# Shaping a minibinder against an SMI1/KNR4 family protein

A phenylalanine ends the chain of our target, an SMI1/KNR4 family protein from Cyanobacteriota. Its ring belongs to a site that also includes hydrophobic strands and a loop with two adjacent prolines. Facing the site is a helical minibinder of 66 residues.

Target sequence: MLSLAQNLVELRDDWEFIELWVDPIVFPPRILMLAGGKQGNCCIYDATANYKPLFESAIYDEAHSWLVEDDYERVDGRLLSGEIF

Starting binder: QLDIEEMKKALQRFKEAGASPEAINFLSSFISLLEQIVGGLSEKQEEAYKRLWKELVKLFEEKLQQ

Structure prediction before any mutation:
């Protein structure tokens, strides 16, 4: 099983964008991180559980549907690896 | 403990360093979310979200160095 630091380094090196998603029904809400890769693949991580991968998909629409079907809402904004500065 | 004011200060520093409006909006949205929920978080959740914040800051600082 990969360490927390190793997961975050691999994410930061290979990712194109990051989104945060929150379940507003549960308090305190669970926050998930969706990372999109340069090949179009996506992975959803539980930021509160050492970035445990919860879902992987070949395209964004599948990861998006997975989140929406469980009533997650996207935190406004998307972090783009090529447009931080 | 999550220190919302320290997070806002870091956000302002990145804004002054020229971070894109989209990147600033992303961090600002995260800070706003944490500000709304901080009173209800357990110590483990606060630590996890503080760690996420620190990793995001590190990512911004590394990009600034390039």
């Amino acid at each position: 099983m990969l360490s927390l630091a190793q997961n975050l380094v691999e994410l930061r090196d290979d990712w194109e964008f990051i989104e945060l998603w929150v379940d507003p029904i549960v308090f305190p809400p669970r926050i998930l991180m969706l990372a999109g890769g340069k090949q179009g693949n996506c992975c959803i991580y539980d930021a509160t559980a050492n970035y445990k991968p919860l879902f992987e998909s070949a395209i964004y629409d599948e990861a998006h549907s997975w989140l929406v079907e469980d009533d997650y809402e996207r935190v406004d904004g998307r972090l783009l690896s090529g447009e931080i500065f | 403990q999550l220190d919302i004011e320290e997070m806002k200060k870091a956000l302002q520093r990145f804004k002054e360093a020229g971070a894109s409006p989209e990147a600033i909006n992303f961090l600002s949205s995260f800070i706003s979310l944490l500000e709304q929920i901080v009173g209800g978080l357990s110590e483990k959740q606060e630590e996890a979200y503080k760690r996420l914040w620190k990793e995001l800051v590190k990512l911004f600082e590394e990009k600034l160095q390039q």

All structures and binding outcomes here are computational estimates, and none has been measured. Each variant adds mutations to the best design so far and is compared with it; only improvements are carried forward. Residues belong to the binder unless labelled as the target's.

## Variant 1

Problem: Helix 2 takes asparagine in place of Phe26, which rests on target Ile18, Glu19, Leu20, Arg78 and Leu79, and glutamate in place of Gly40, which grazes target Phe27 and Pro28. Is predicted affinity enhanced?

Solution: No, predicted affinity is greatly diminished, and no reliable pose emerges. A small amide probably cannot replace the ring on this largely hydrophobic patch, though Glu40 may also contribute.

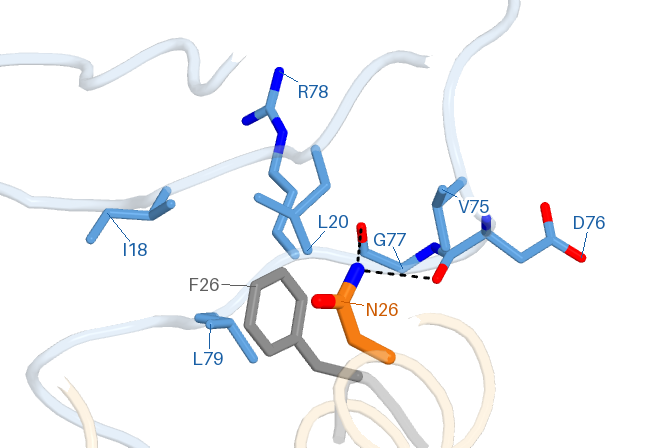
Asparagine (orange) in place of Phe26 (gray), with target residues including Ile18, Leu20 and Leu79 (blue). Here and below, any dashes link polar atoms that lie close in one sampled model; the discussion ignores those that don't recur across predictions.

## Variant 2

Problem: Helix 3 takes leucine in place of Gln45, which brushes target Pro28, and valine in place of Leu64, which contacts target Phe85. Should this pair be avoided?

Solution: Yes, modelled binding drops sharply. Leu45 meets target Pro28 and Thr48, and Val64 keeps target Phe85, but Leu59 and Phe60 lose target Ile84 and Phe85, respectively. Valine, a poor helix former, may unsettle this end.

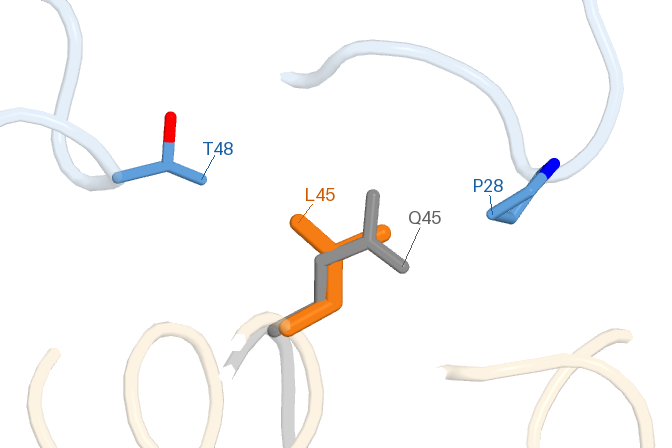
Leucine in place of Gln45, with target Pro28 and Thr48.

## Variant 3

Problem: Helix 3 takes histidine in place of Ala48, which touches target Thr48, and arginine in place of Leu64, against target Phe85. Does this sacrifice predicted binding strength?

Solution: Yes, predicted strength is sacrificed. His48 adds hydrogen bonds to target Thr48, Asn50 and Tyr51, and Arg64 keeps target Phe85, while Asn25 loses its bond to target Asp76. These contacts do not readily explain the decline.

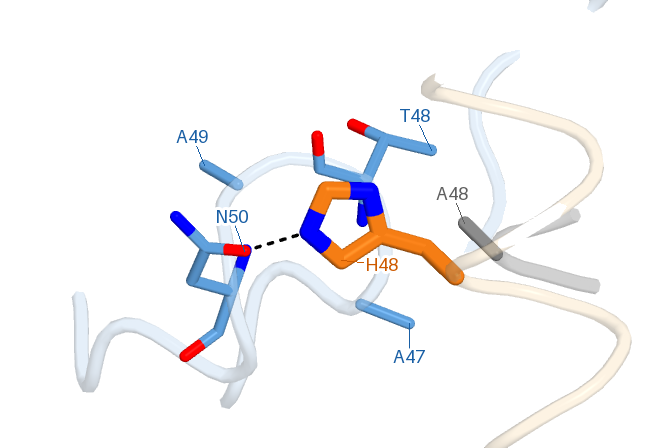
Histidine in place of Ala48, with target Ala47, Thr48 and Asn50.

## Variant 4

Problem: This variant has tryptophan in place of Ala17 (helix 1, grazing target Phe85), tryptophan in place of Tyr49 (helix 3, on target Ile31 and Thr48) and tyrosine in place of Leu52 (on target Tyr51). How does it fare?

Solution: It is predicted to fare far worse, with no dependable pose. All three side chains grow, so crowding is plausible, and Tyr49's hydrogen bond to the target backbone may be missed.

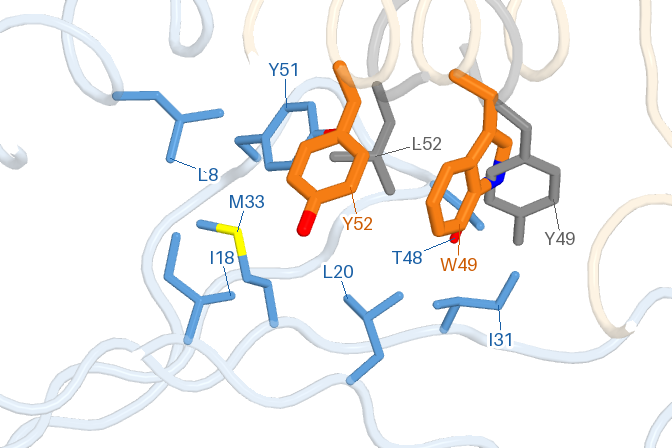
Tyrosine in place of Leu52 and tryptophan in place of Tyr49, with target Ile31, Met33, Thr48 and Tyr51.

## Variant 5

Problem: Helix 3 takes glutamate in place of Gln45, which skims target Pro28, and alanine in place of Leu64, against target Phe85. Is computed affinity enhanced?

Solution: Yes, computed affinity rises, and both mutations are carried forward. Glu45 meets target Thr48, Ala64 still reaches target Phe85, and Leu52 gains target Met33 and Ala47. Hydrogen bonds to target Asp76 disappear, so better packing may outweigh them. Neither mutation can be credited alone.

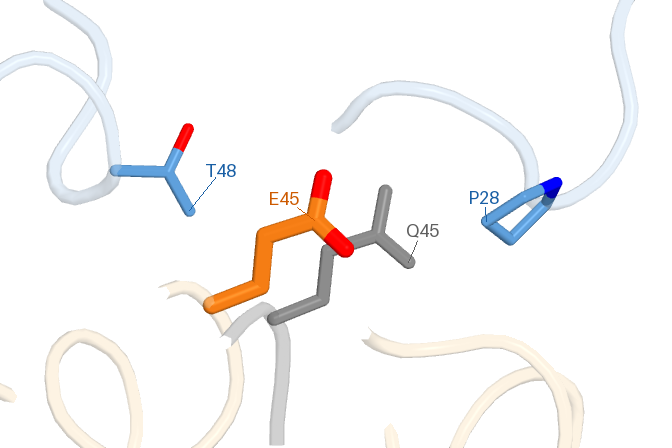
Glutamate in place of Gln45, with target Pro28 and Thr48.

## Variant 6

Problem: Consider phenylalanine in place of Leu33 (helix 2, on target Val22 and Ile31) and serine in place of Lys58 (helix 3, without lasting target contact). Should they be avoided?

Solution: No, they boost predicted binding, and both are kept. Phe33 adds target Pro29 to leucine's contacts, and the hydrogen bonds to target Asp76 return. Ser58 stays clear of the target, so fuller hydrophobic packing by the ring is the likelier cause, though it is not tested alone.

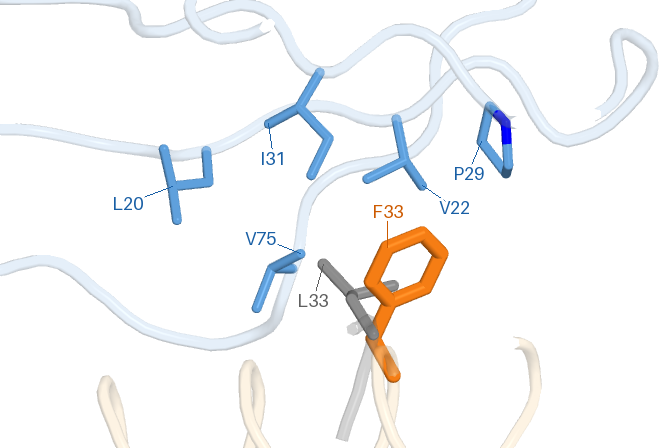
Phenylalanine in place of Leu33, with target Val22, Pro29 and Ile31.

## Variant 7

Problem: The mutations are valine in place of Gly40 (grazing target Phe27), tryptophan in place of Tyr49 (on target Pro28, Ile31 and Thr48, hydrogen-bonded to target Pro29's backbone) and phenylalanine in place of Ala64 (on target Phe85). Is modelled strength sacrificed?

Solution: Yes, modelled strength falls steeply, leaving no trustworthy pose. Added bulk may prevent a close fit, but the culprit is unresolved.

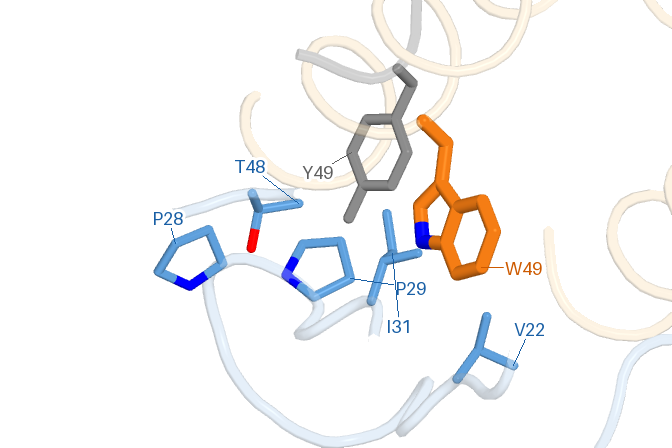
Tryptophan in place of Tyr49, with target Pro28, Pro29, Ile31 and Thr48.

## Variant 8

Problem: Helix 3 takes glutamate in place of Lys54, which lacks stable target contact, and leucine in place of Glu55, which touches target Ser3 and hydrogen-bonds to target Leu4 and Tyr51. How does this fare?

Solution: It fares about equally in the prediction. Glu54 remains uninvolved, while Leu55 lies against target Ala5, Leu8 and Tyr51. Hydrophobic contact seems to compensate for the lost hydrogen bonds.

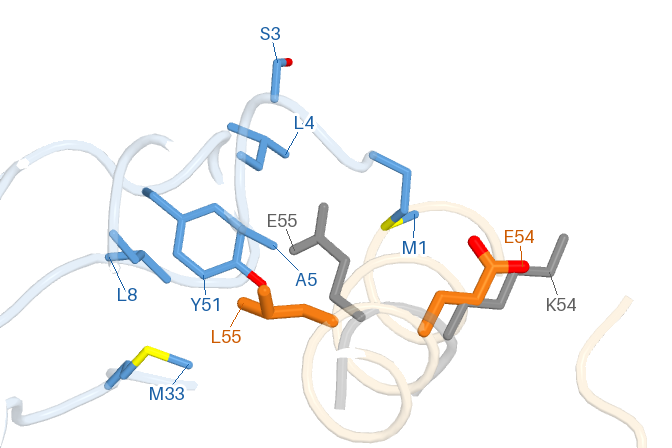
Leucine in place of Glu55 and glutamate in place of Lys54, with target Leu4, Leu8 and Tyr51.

## Variant 9

Problem: Consider methionine in place of Phe26 (on target Ile18, Leu20, Arg78 and Leu79) and arginine in place of Phe60 (helix 3, on target Leu79, Ile84 and Phe85). Is expected affinity enhanced?

Solution: No, expected affinity is much diminished. Met26 retains most of the ring's partners, but Arg60 only skims target Glu83 and Ile84, and Ser20 loses its bonds to their backbone. A charge probably suits the target's hydrophobic tail poorly, although methionine may share the blame.

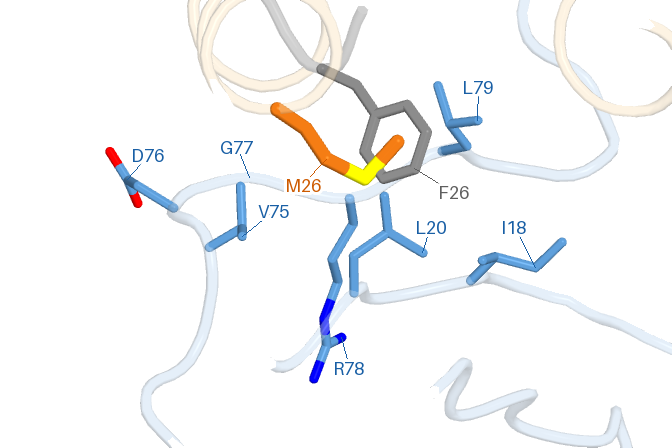
Methionine in place of Phe26, with target Leu20, Arg78 and Leu79.

## Variant 10

Problem: Helix 3 takes leucine in place of Glu55 (on target Ser3, Leu4 and Tyr51) and alanine in place of Glu62 (salt-bridged to target Arg12). Should this be avoided?

Solution: Not necessarily; it is predicted to be neutral. Leu55 meets target Ala5, Met33 and Tyr51, and Ala62 meets target Val9. The salt bridge appears dispensable here.

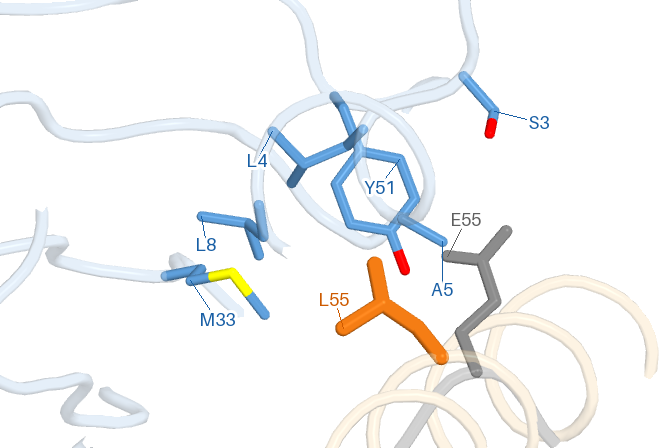
Leucine in place of Glu55, with target Ala5, Met33 and Tyr51.

## Variant 11

Problem: Helix 3 takes glutamate in place of Lys54 (off the interface) and isoleucine in place of Leu59 (on target Trp15 and Ile84). Does this sacrifice computed strength?

Solution: No, computed strength is roughly preserved. Glu54 finds no steady partner, and Ile59 switches to target Leu8, apparently trading one hydrophobic surface for another.

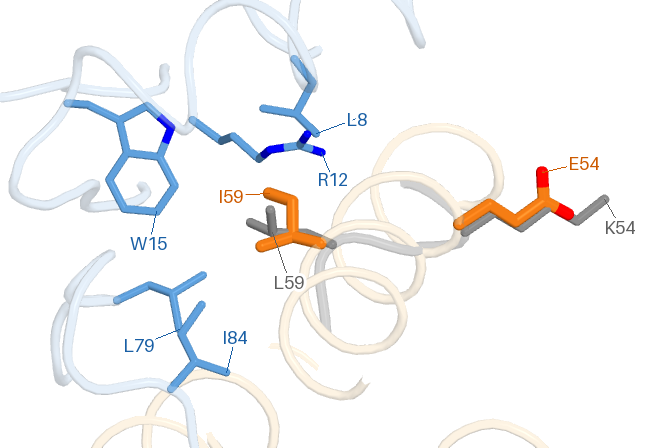
Isoleucine in place of Leu59 and glutamate in place of Lys54, with target Leu8, Trp15 and Ile84.

## Variant 12

Problem: This variant has valine in place of Gly18 (first loop, brushing target Phe85) and methionine in place of Phe30 (helix 2, on target Leu20 and Ile31). How does it compare?

Solution: It is predicted to fare far worse, and its placement is uncertain. The loop may need glycine's flexibility, or the target strands may prefer a rigid ring.

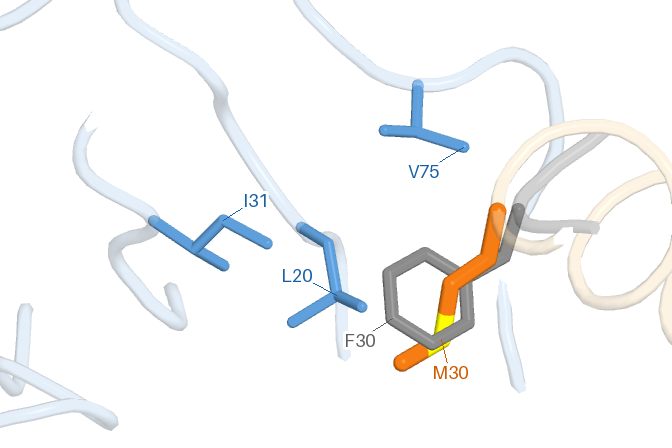
Methionine in place of Phe30, with target Leu20, Ile31 and Val75.

## Variant 13

Problem: The mutations are glutamine in place of Ala19 (first loop, on target Phe85), arginine in place of Glu45 (on target Pro28) and glutamine in place of Glu55 (on target Ser3, Leu4 and Tyr51). Is modelled affinity enhanced?

Solution: No, modelled affinity is greatly diminished, without a convincing pose. Since position 55 tolerates losing its charge, crowding at 19 or charge reversal at 45 seems the likelier cause.

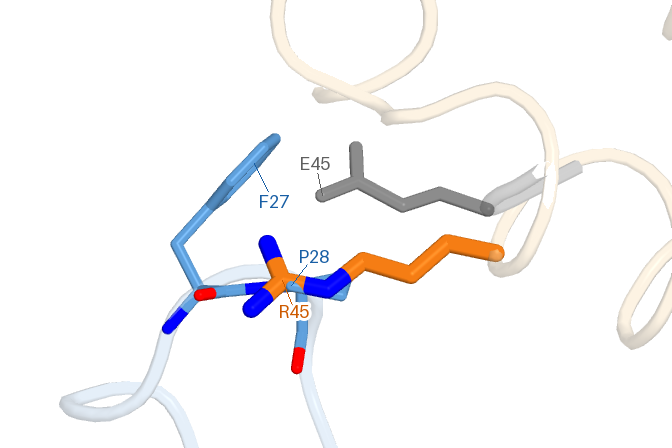
Arginine in place of Glu45, laid onto the earlier design's pose, with target Phe27 and Pro28.

## Variant 14

Problem: Helix 3 takes proline in place of Ala48 (on target Thr48), glutamate in place of Lys54 (off the interface) and leucine in place of Glu55 (on target Ser3, Leu4 and Tyr51). Should this trio be avoided?

Solution: No, it boosts predicted binding, and all three are carried forward. Pro48 keeps target Thr48, and Leu55 meets target Leu8 and Tyr51. The other two mutations are neutral together in variant 8, which points to proline. Its contacts do not explain the gain; it may stiffen the early part of the helix.

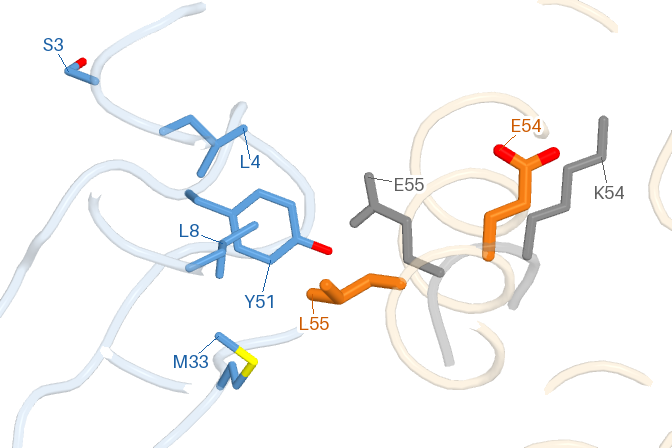
Leucine in place of Glu55 and glutamate in place of Lys54, with target Leu8, Met33 and Tyr51.

## Variant 15

Problem: Consider isoleucine in place of Phe26 (on target Leu20, Arg78 and Leu79), glutamine in place of Glu45 (on target Pro28) and phenylalanine in place of Tyr49 (hydrogen-bonded to target Pro29's backbone). Is expected strength sacrificed?

Solution: Yes, expected strength falls heavily, and no clear pose emerges. Losing the ring at 26, the charge at 45 or the hydroxyl at 49 could each contribute.

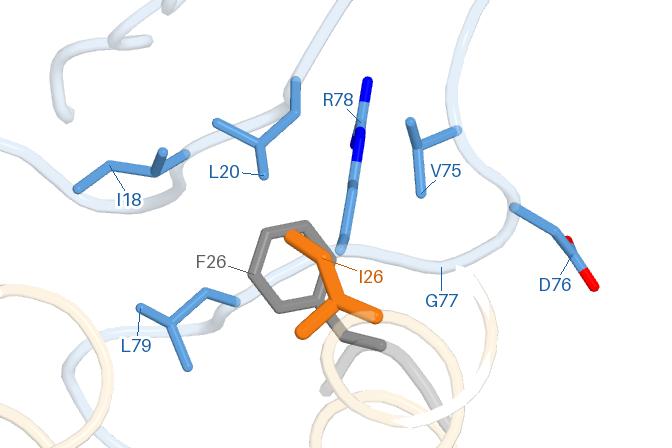
Isoleucine in place of Phe26, with target Leu20, Arg78 and Leu79.

## Variant 16

Problem: This variant has valine in place of Ala19 (on target Phe85) and histidine in place of Glu62 (salt-bridged to target Arg12). How does it fare?

Solution: It fares far worse in the prediction. Both positions keep their partners, minus the salt bridge, but Ala23 loses target Ile84 and Lys63 loses target Phe85. As variant 10 tolerates losing that bridge, valine may be nudging the target's tail away.

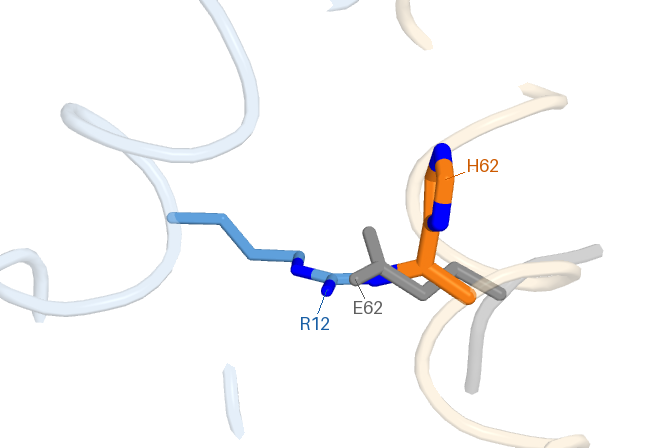
Histidine in place of Glu62, with target Arg12.

## Variant 17

Problem: Helix 1 takes isoleucine in place of Phe14 and serine in place of Ala17, both originally grazing target Phe85. Helix 3 takes arginine in place of Phe60 (on target Leu79 and Ile84). Is predicted affinity enhanced?

Solution: No, predicted affinity is diminished. Ile14 and Arg60 reach target Phe85 and Ser17 disengages, while Ser20 and Ala23 lose their hold on target Ile84. The resemblance to variant 9 suggests that arginine disturbs the tail.

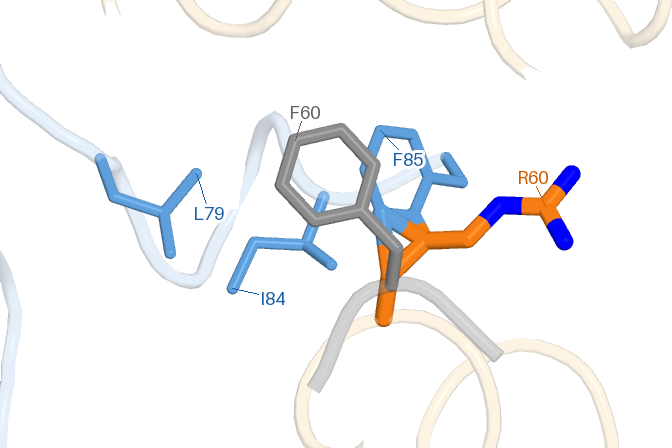
Arginine in place of Phe60, with target Leu79, Ile84 and Phe85.

## Variant 18

Problem: The mutations are serine in place of Glu22 (helix 2, near like-charged target Glu83), glutamate in place of Arg51 (helix 3, on target Leu4, hydrogen-bonded to target Asn50) and lysine in place of Ala64 (on target Phe85). Should they be avoided?

Solution: Not necessarily; the computed effect is neutral. Ser22 hydrogen-bonds to target Glu83, Glu51 only brushes target Tyr51, and Lys64 keeps target Phe85. Relieved repulsion may offset Arg51's lost contacts.

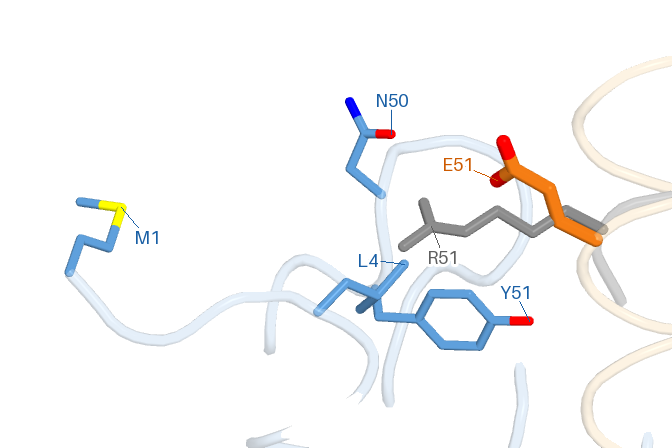
Glutamate in place of Arg51, with target Leu4, Asn50 and Tyr51.

## Variant 19

Problem: Consider leucine in place of Phe33 (on target Val22, Pro29 and Ile31) and arginine in place of Phe60 (on target Leu79 and Ile84). Does this sacrifice modelled strength?

Solution: Yes, modelled strength declines. Leu33 makes only glancing contacts, Arg60 meets target Leu79 and Phe85, and Ser20 loses its bonds to the tail's backbone. Both lost rings plausibly matter.

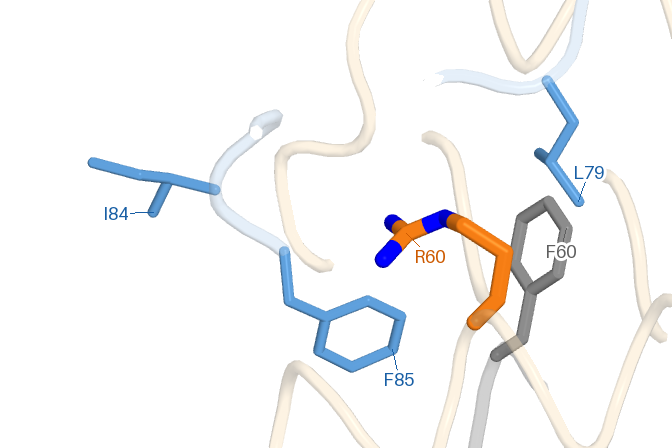
Arginine in place of Phe60, with target Leu79, Ile84 and Phe85.

## The resulting design

Variant 14 is the overall best and is predicted to bind far better than the start. It carries Phe33, Glu45, Pro48, Glu54, Leu55, Ser58 and Ala64.

Final sequence: QLDIEEMKKALQRFKEAGASPEAINFLSSFISFLEQIVGGLSEKEEEPYKRLWELLVSLFEEKAQQ

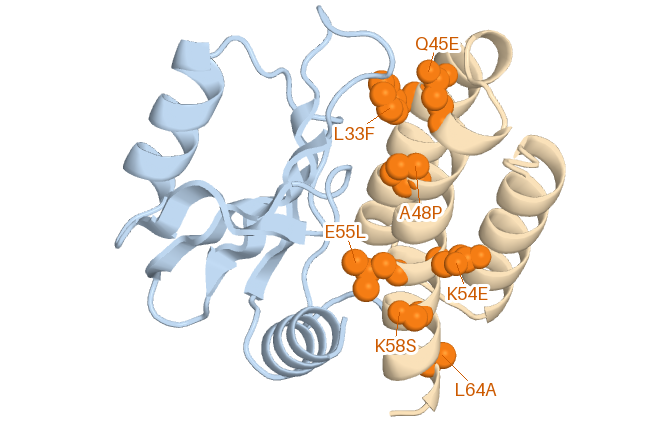
The final complex, with the target pale blue, the binder pale orange and side chains that differ from the start as orange spheres.

## What this target wants

The predictions favor an aromatic core: Phe26, Phe30 and Phe33 across target Leu20, Val22, Ile31 and Leu79, Tyr49 hydrogen-bonded to the target's proline loop, and Phe60 against target Leu79 and Ile84. Beside the target's tail they favor a compact loop of Gly18, Ala19 and backbone-bonding Ser20. Early in helix 3 they favor Pro48 and, less certainly, Glu45. Positions 54, 55, 59 and 62 appear more forgiving, and 64 accepts alanine or lysine.

They disfavor variants with arginine at 60, non-aromatic residues at 26 or 30, replacements for Tyr49, or larger side chains at 18, 19 or 40. Because these mutations always come with others, each warning remains an inference.